# Side-chain replacements in a nanobody against a bacterial nucleotidyl transferase domain

The surface covered by the starting nanobody (VHH) consisted of a proline-containing loop and the short helical segments after it, where hydrophobic side chains lay among charged ones. It belonged to a bacterial polymerase nucleotidyl transferase domain-containing protein. All structures and binding effects described here were computed rather than measured.

Target sequence: MAPCFLLLKIVERFRNLVSKRVRVHQVRVFGSRARGNATEESDLDVLIVVDYLNHLIEKYISDCVWEAGFPDDVVVMPIAISLDTLRNSPIRESVFIRNVYREGVTI

Starting binder sequence: QWQLVESGGGLVQAGGSLRLSCTASGFTLSNKNVGWYRQTAGNEREWVAFILDDDRTVYADSVKGRFTISRDNAKNTVYLQMNSLKPEDTAVYYCATIVIIRGFYGEYWGQGTPVTVSS

Predicted starting complex, target first:
């Protein structure tokens, strides 16, 4: 398992960067790093829940993931979703979203 | 290239039935989240029925027991069987597939098929 403190640092940097432009409700780590079977080369998979999404916010989040992971040579792989979609759309029941919440760790 | 095409809309009397079809070209609908939405003039689209990536189905309260969503993977098509239609079901009906996987989120929409339910 990759060091927990490094991943927490990267995730908090990512959250703080995104928060400069949109309210962040949650960041959740999932995938191999949440399951405990990651290697040092494994991507850091994150779900980020924000107030709203549009083309500008999506691009901004993309820039933030690069900036958050670059100093430590970690590839951050984000999925951004709005709070409304997560709470009010049937998509919240998809296998992917259910697995993110079953296996993931909220930061 | 990636297209969804709705069909089967039209004019029907209250109490009648229609079956809408949503056929994909350029990609497969198997194991995708596919939903039917409807929109009346001046209002936002609202979802009415979904078939999820594992074939579970979810319905809006306004259509439960009257509408049935199903998937035919051989025809790359999702259907909406609409029974016991009411004038308030009058809308343009849209098919959408929503892909959410590791590292990717995408929505793909059809152009809509109008449904008119007369009293």
């Amino acid at each position: 398992m990759a060091p927990c403190f490094l991943l927490l640092k990267i995730v908090e940097r990512f959250r703080n960067l995104v928060s400069k432009r949109v309210r962040v409700h949650q960041v959740r780590v999932f995938g191999s790093r949440a399951r405990g079977n990651a290697t040092e080369e494994s991507d850091l998979d994150v779900l980020i829940v924000v107030d709203y999404l549009n083309h500008l916010i999506e691009k901004y989040i993309s820039d933030c993931v690069w900036e958050a992971g670059f100093p430590d040579d970690v590839v951050v792989m984000p999925i951004a979703i709005s709070l409304d979609t997560l709470r009010n759309s049937p998509i919240r029941e998809s296998v992917f979203i259910r697995n993110v919440y079953r296996e993931g760790v909220t930061i | 290239q990636w297209q969804l095409v709705e069909s089967g809309g039209g004019l029907v009397q209250a109490g009648g039935s229609l079956r809408l079809s949503c056929t994909a070209s350029g990609f497969t609908l198997s194991n995708k989240n596919v939903g039917w939405y409807r929109q009346t003039a001046g209002n936002e689209r609202e979802w009415v029925a979904f078939i999820l990536d594992d074939d579970r189905t979810v319905y809006a309260d306004s259509v439960k027991g009257r509408f049935t969503i199903s998937r035919d993977n051989a025809k790359n098509t999702v259907y909406l069987q609409m029974n016991s239609l009411k004038p308030e079901d009058t809308a343009v009906y849209y098919c959408a597939t929503i892909v959410i996987i590791r590292g990717f989120y995408g929505e793909y929409w059809g152009q809509g098929t109008p449904v008119t339910v007369s009293s």

Numbering is sequential along each chain and follows no antibody scheme. In the starting model, binder Trp47, Phe50 and Leu52 gathered around target Pro90, while binder Asn33, Ile98 and Ile100 met target Ile91. Binder Asp53 and Asp54 lay against target Val95. Each round modified the parent sequence, meaning the best-ranked design up to that point.

## Round 1: Phe50→Asp

Introducing Phe50→Asp into CDR2 left the binder's predicted affinity about unchanged. The phenylalanine had rested on target Pro90. The variant docked differently, with the aspartate against target Ser94 and Val95 and hydrogen-bonded to the Val95 backbone. The tie therefore compared two arrangements and did not show that aspartate could fill the ring's role. The parent sequence was kept.

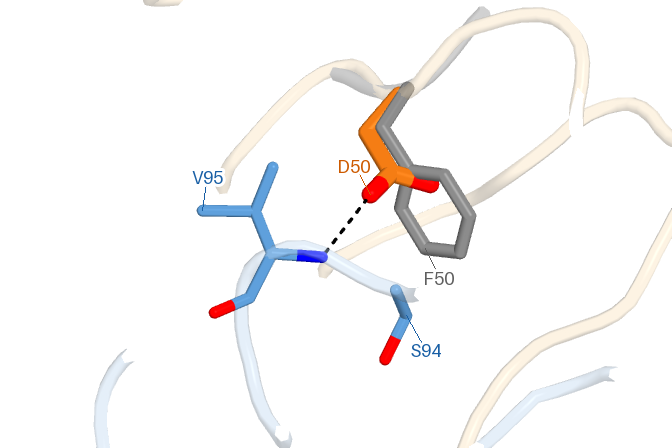
Phe50→Asp near target Ser94 and Val95, with the old binder laid onto the new pose (old side chain gray, new one orange, target residues blue). In every panel, a dashed line is a polar contact in that particular model; the discussion ignores those that don't recur across predictions.

## Round 2: Phe50→Tyr + Leu52→Arg

With Phe50→Tyr + Leu52→Arg, predicted binding became far worse. Both original CDR2 residues had touched target Pro90, and the leucine also reached target Glu93. The variant could not be placed reliably. Adding a hydroxyl and a charge beside a nonpolar proline ring may have been unfavorable, but the two effects could not be separated.

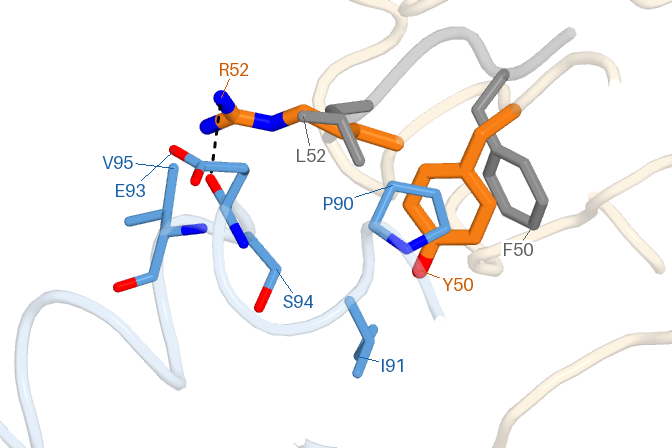
Phe50→Tyr + Leu52→Arg beside target Pro90, Ile91 and Glu93.

## Round 3: Phe50→Ile

Phe50→Ile, tested alone, worsened modelled binding. No dependable complex emerged to show what became of the contact with target Pro90. Since isoleucine is also nonpolar, the original pose probably relied on the flat shape of the aromatic ring, which stacks well against proline.

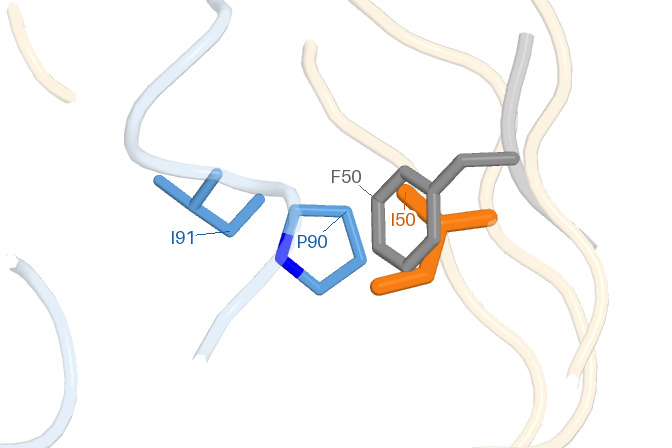
Phe50→Ile next to target Pro90 and Ile91.

## Round 4: Ile98→Leu

Introducing Ile98→Leu into CDR3 increased predicted affinity. Both side chains contacted target Ile91, and the differences appeared elsewhere. Binder Asp53 gained a hydrogen bond to the backbone of target Phe96, and binder Tyr105 reached Ile79 on a target strand, while binder Ile100 lost contact with target Ile97.

Moving the side-chain branch one carbon away from the backbone may have let the neighboring loops settle more favorably. This variant became the parent sequence.

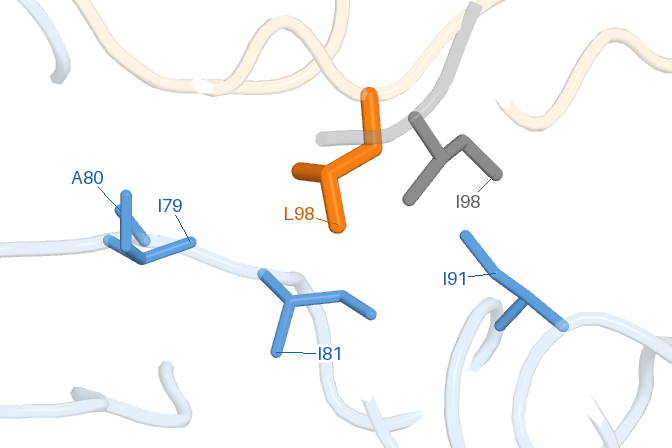
Ile98→Leu with target Ile79, Ala80, Ile81 and Ile91, the old binder laid onto the new pose.

## Round 5: Ser30→Arg

In the case of Ser30→Arg, computed binding stayed about where it was. Neither residue made a persistent contact from this CDR1 position, so the added length and charge apparently had no partner on the target. Serine was retained.

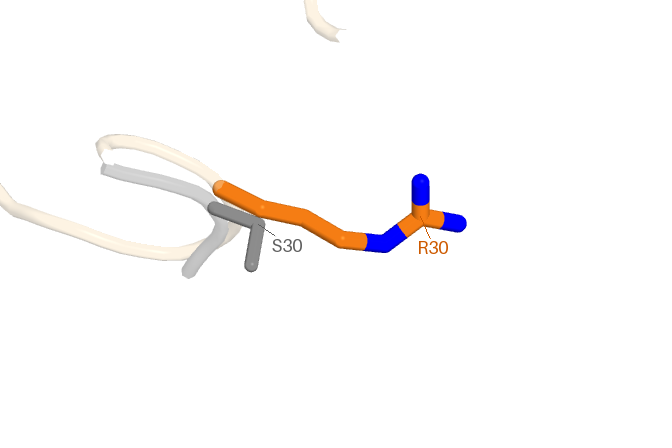
Ser30→Arg, with no target residue close enough to be drawn.

## Round 6: Ile100→Val

Ile100→Val had little effect on predicted binding. In the parent sequence, this CDR3 isoleucine lay against target Ile79 and Phe96. The shorter valine held neither contact steadily, and binder Tyr105 also lost its packing against target Ala80. These contacts seemed to contribute little in this setting. The replacement was not carried forward.

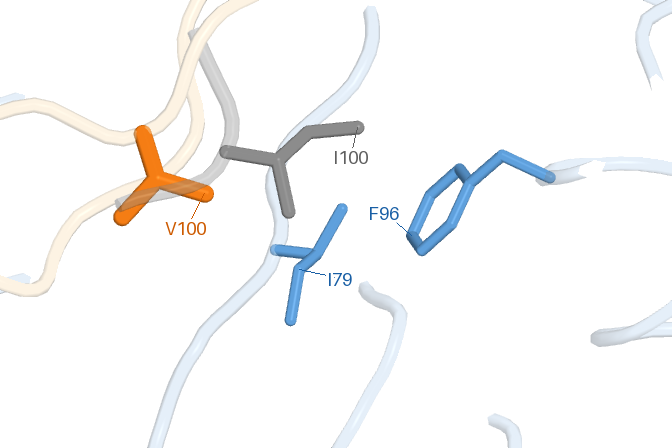
Ile100→Val near target Ile79 and Phe96.

## Round 7: Phe50→Leu

Introducing Phe50→Leu greatly decreased predicted affinity. The ring had covered target Ser89 and Pro90 in the parent sequence, whereas the leucine variant had no trustworthy docking arrangement. As with isoleucine, an aliphatic side chain appeared to be a poor substitute for an aromatic face on this loop.

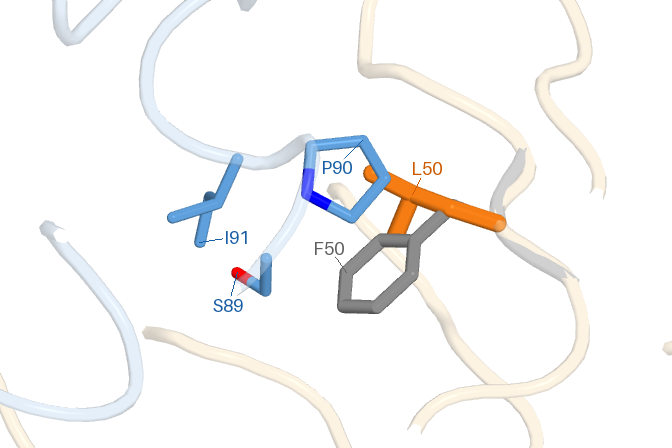
Phe50→Leu beside target Ser89, Pro90 and Ile91, the variant laid onto the earlier design's pose.

## Round 8: Phe50→Ile + Val58→Leu

When Phe50→Ile + Val58→Leu were combined in CDR2, modelled binding became far worse. Both original side chains had contacted target Pro90, and the variant's position was uncertain. The decline agreed with the earlier result for Phe50→Ile. Leucine at position 58 did not rescue it, although its own effect remained unknown.

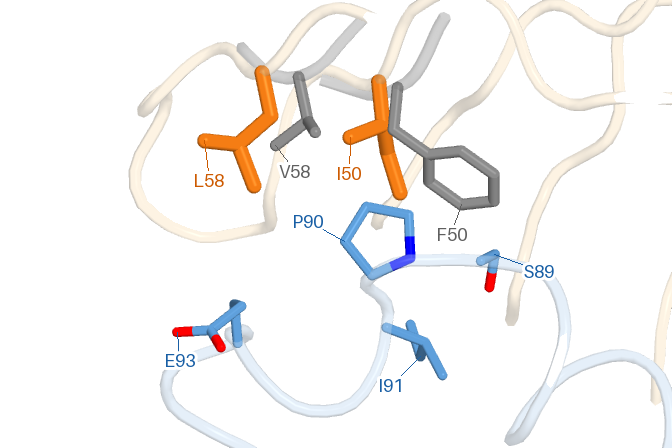
Phe50→Ile + Val58→Leu around target Ser89, Pro90, Ile91 and Glu93.

## Round 9: Asn33→Arg

Asn33→Arg, in CDR1, sharply weakened predicted binding. The asparagine had sat against target Ile91, and no reliable complex was obtained with arginine. A long, charged side chain was probably hard to accommodate beside a hydrophobic residue that binder Leu98 also touched.

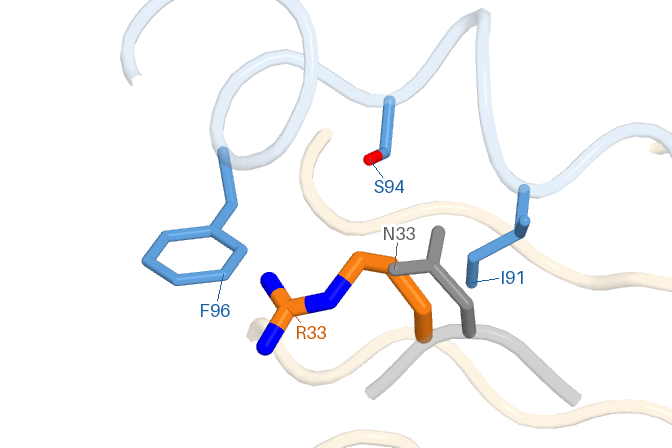
Asn33→Arg near target Ile91, Ser94 and Phe96.

## Round 10: Asp53→Phe + Val58→Ile

Introducing Asp53→Phe + Val58→Ile lowered computed affinity by a large margin. Binder Asp53 had contacted target Ser94 and Val95 and hydrogen-bonded to the backbone of Val95 and Phe96, while binder Val58 touched target Pro90. The variant lacked a well-defined pose. Phenylalanine cannot replace those hydrogen bonds, which offered a plausible explanation, but neither replacement was tested alone.

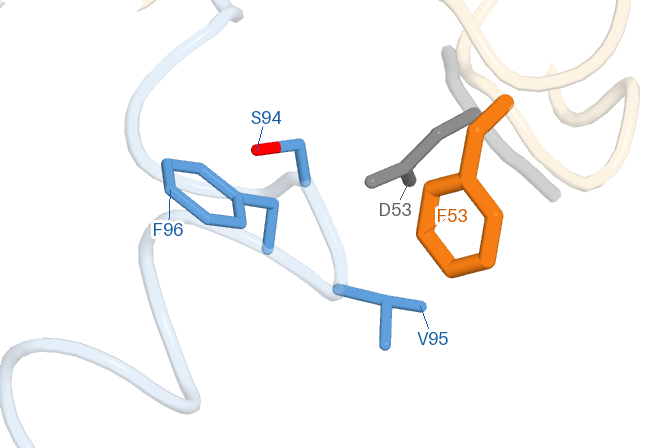
Asp53→Phe beside target Ser94, Val95 and Phe96, the variant laid onto the earlier design's pose.

## Round 11: Leu98→Phe

With Leu98→Phe, predicted binding remained about the same. The larger ring kept the contact with target Ile91 and added one with target Thr85, while binder Tyr105 lost its packing against target Ala80. The gain and loss may have offset each other. Position 98 thus tolerated extra hydrophobic bulk, but leucine stayed in the parent sequence.

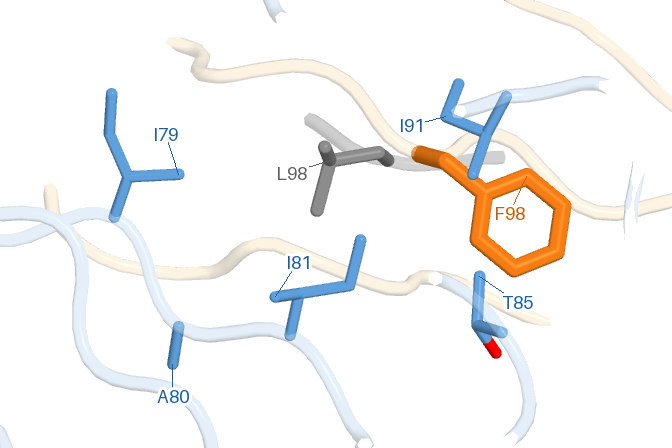
Leu98→Phe among target Ile79, Ala80, Ile81, Thr85 and Ile91.

## Round 12: Asp54→Ile + Val58→Lys

The CDR2 pair Asp54→Ile + Val58→Lys greatly improved modelled binding. Isoleucine kept the aspartate's contact with target Val95, giving that nonpolar side chain a nonpolar neighbor. Lysine preserved the valine's contact with target Pro90 and extended to target Glu93. Its positive charge may have suited the glutamate, although no salt bridge was seen between them.

Contacts also changed in CDR3. Binder Gly103 formed a backbone-to-backbone hydrogen bond with Ala80 on the target strand, and binder Phe104 met Glu58 and Ile61 on a target helix. Binder Asp53 lost its hydrogen bond to target Phe96, and binder Tyr105 its packing against target Ala80. The benefit could not be assigned to either replacement, and both entered the parent sequence.

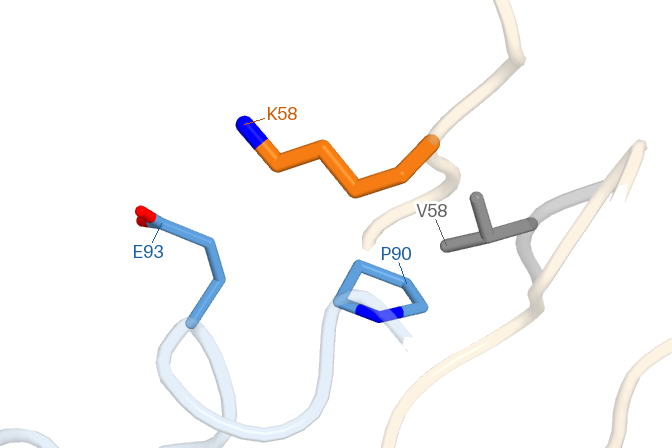
Val58→Lys next to target Pro90 and Glu93.

## Round 13: Tyr105→Phe + Glu107→Asp

Introducing Tyr105→Phe + Glu107→Asp into CDR3 strongly decreased predicted affinity. The tyrosine had nestled among target Ile79, Ile81, Ile91 and Ile97, with its backbone hydrogen-bonded to that of target Ala80. The glutamate had hydrogen-bonded to target Thr85, despite the nearby negative charge of target Asp84.

The pose shifted in the variant. Binder Phe105 lay against target Lys59 and Ser62, binder Asp107 only grazed target His55, and binder Tyr37 lost its hydrogen bond to the backbone of target Asn88. Removing just a hydroxyl and a methylene thus displaced the ring from its hydrophobic site in the model, though which removal mattered more was unresolved.

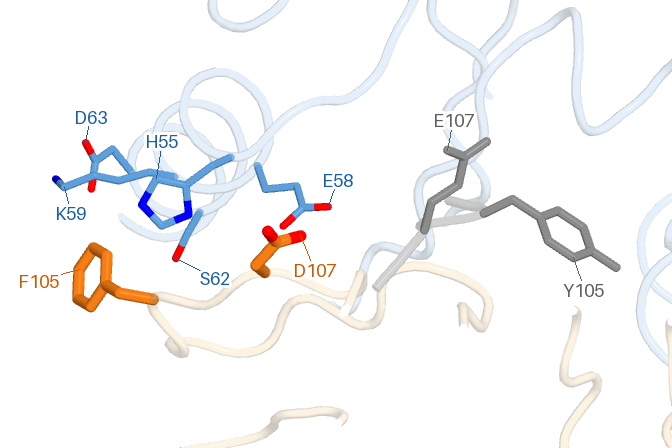
Tyr105→Phe + Glu107→Asp near target His55, Lys59 and Ser62, the old binder laid onto the new pose.

## Round 14: Asn33→Gln

For Asn33→Gln, computed binding became far worse. The asparagine had contacted target Ile91, and the glutamine variant could not be docked with confidence. Glutamine keeps the amide and adds only one methylene. Together with the arginine result, this suggested that space at position 33 was tight, regardless of charge.

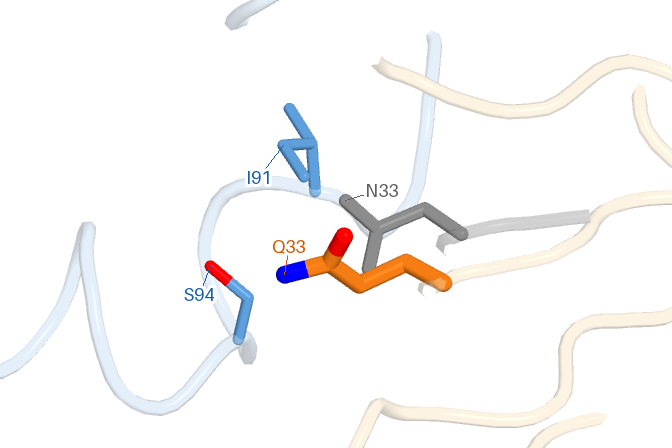
Asn33→Gln beside target Ile91 and Ser94.

## Round 15: Gly106→Arg

Gly106→Arg improved predicted binding. The CDR3 glycine had made no lasting contact, whereas arginine formed a salt bridge with target Glu58. The long side chain probably helped by adding a complementary charge at the edge of the hydrophobic interface. The replacement was adopted into the parent sequence.

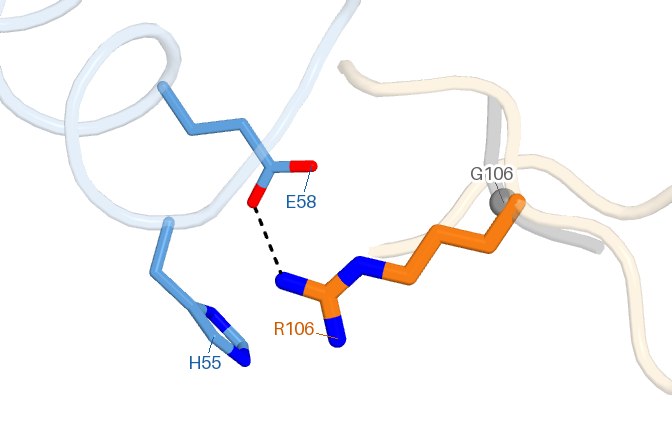
Gly106→Arg near target His55 and Glu58.

## Round 16: Tyr105→Ile

Introducing Tyr105→Ile caused a large drop in predicted affinity. In the parent sequence, the tyrosine touched target Ile79, Ile81, Ile91, Phe96 and Ile97 and shared a backbone hydrogen bond with target Ala80. No convincing arrangement was found with isoleucine. Although hydrophobic, it was probably too short to span this cluster as the ring did.

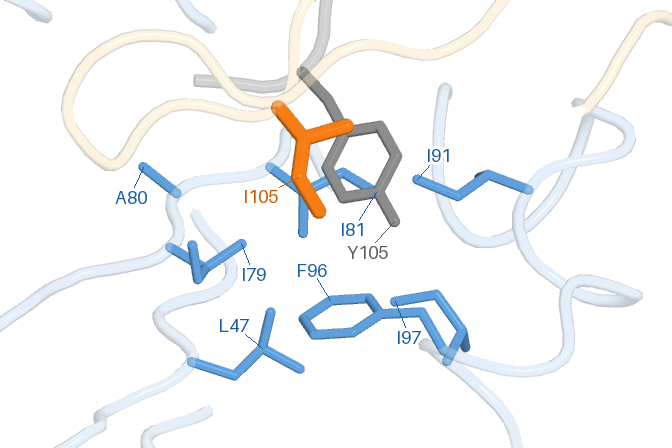
Tyr105→Ile among target Ile79, Ile81, Ile91, Phe96 and Ile97.

## Round 17: Lys58→Gly

With Lys58→Gly, modelled binding became much weaker. The replacement removed the side chain that had lain along target Pro90 and Glu93, and the binder's placement became uncertain. Lost packing, a more flexible backbone or both could have been responsible. Because glycine removes bulk as well as charge, this did not establish how much lysine had gained over valine.

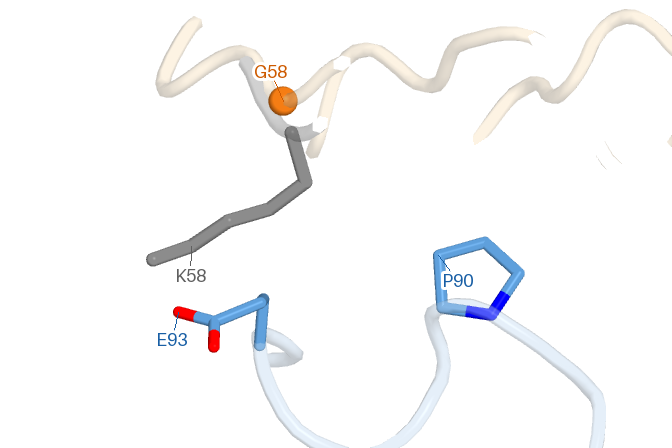
Lys58→Gly beside target Pro90 and Glu93.

## Round 18: Asp53→Trp + Tyr105→Ala

Asp53→Trp + Tyr105→Ala severely worsened predicted binding. The aspartate had touched target Ser94 and Val95 and hydrogen-bonded to the Val95 backbone, and the tyrosine had occupied the target's hydrophobic cluster. The variant gave no reliable pose. Tryptophan offers no comparable hydrogen-bond acceptor and alanine leaves most of the ring's space empty, so either could have contributed.

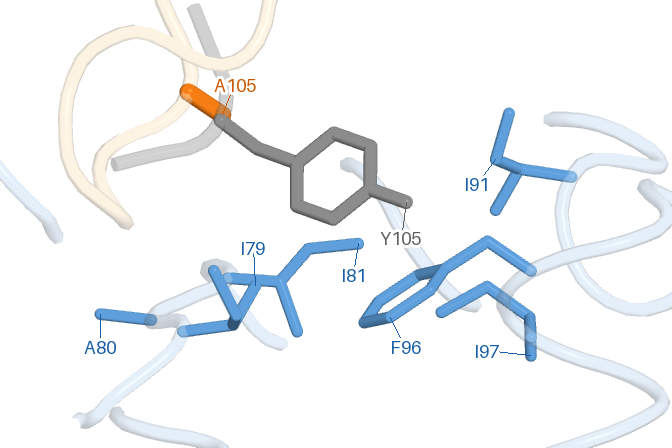
Tyr105→Ala among target Ile79, Ile81, Ile91, Phe96 and Ile97, the variant laid onto the earlier design's pose.

## The best-ranked design

The best design came from round 15 and carried Asp54→Ile + Val58→Lys + Ile98→Leu + Gly106→Arg. Its predicted binding was far better than that of the starting sequence, and its interface was modelled with confidence.

Final binder sequence: QWQLVESGGGLVQAGGSLRLSCTASGFTLSNKNVGWYRQTAGNEREWVAFILDIDRTKYADSVKGRFTISRDNAKNTVYLQMNSLKPEDTAVYYCATLVIIRGFYREYWGQGTPVTVSS

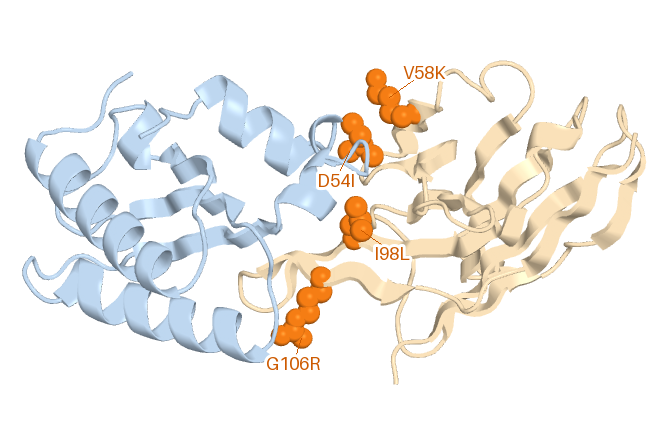
The whole final complex, with the target in pale blue, the binder in pale orange and the side chains that differ from the start as orange spheres.

## What the target favored in a binder

The predictions favored aromatic side chains at two sites. Binder Phe50, alongside Trp47, covered target Ser89 and Pro90. Binder Tyr105 occupied the cluster of target Ile79, Ile81, Ile91, Phe96 and Ile97, while the CDR3 backbone at positions 103 and 105 hydrogen-bonded to target Ala80. Against target Ile91, the models preferred a compact asparagine at binder position 33 and leucine at 98, where phenylalanine did about as well.

Around this core, they favored arginine at binder position 106 to pair with target Glu58. Binder Ile54 and Lys58 were favored as a pair, the first on target Val95 and the second along target Pro90 and Glu93. Binder Asp53 appeared worth keeping as a hydrogen-bond acceptor for the target backbone, although it was only changed in combination.

The predictions argued against aliphatic side chains at binder positions 50 and 105, longer ones at 33, glycine at 58, and the seemingly conservative Tyr105→Phe + Glu107→Asp. Arginine at position 30 and valine at 100 made little difference.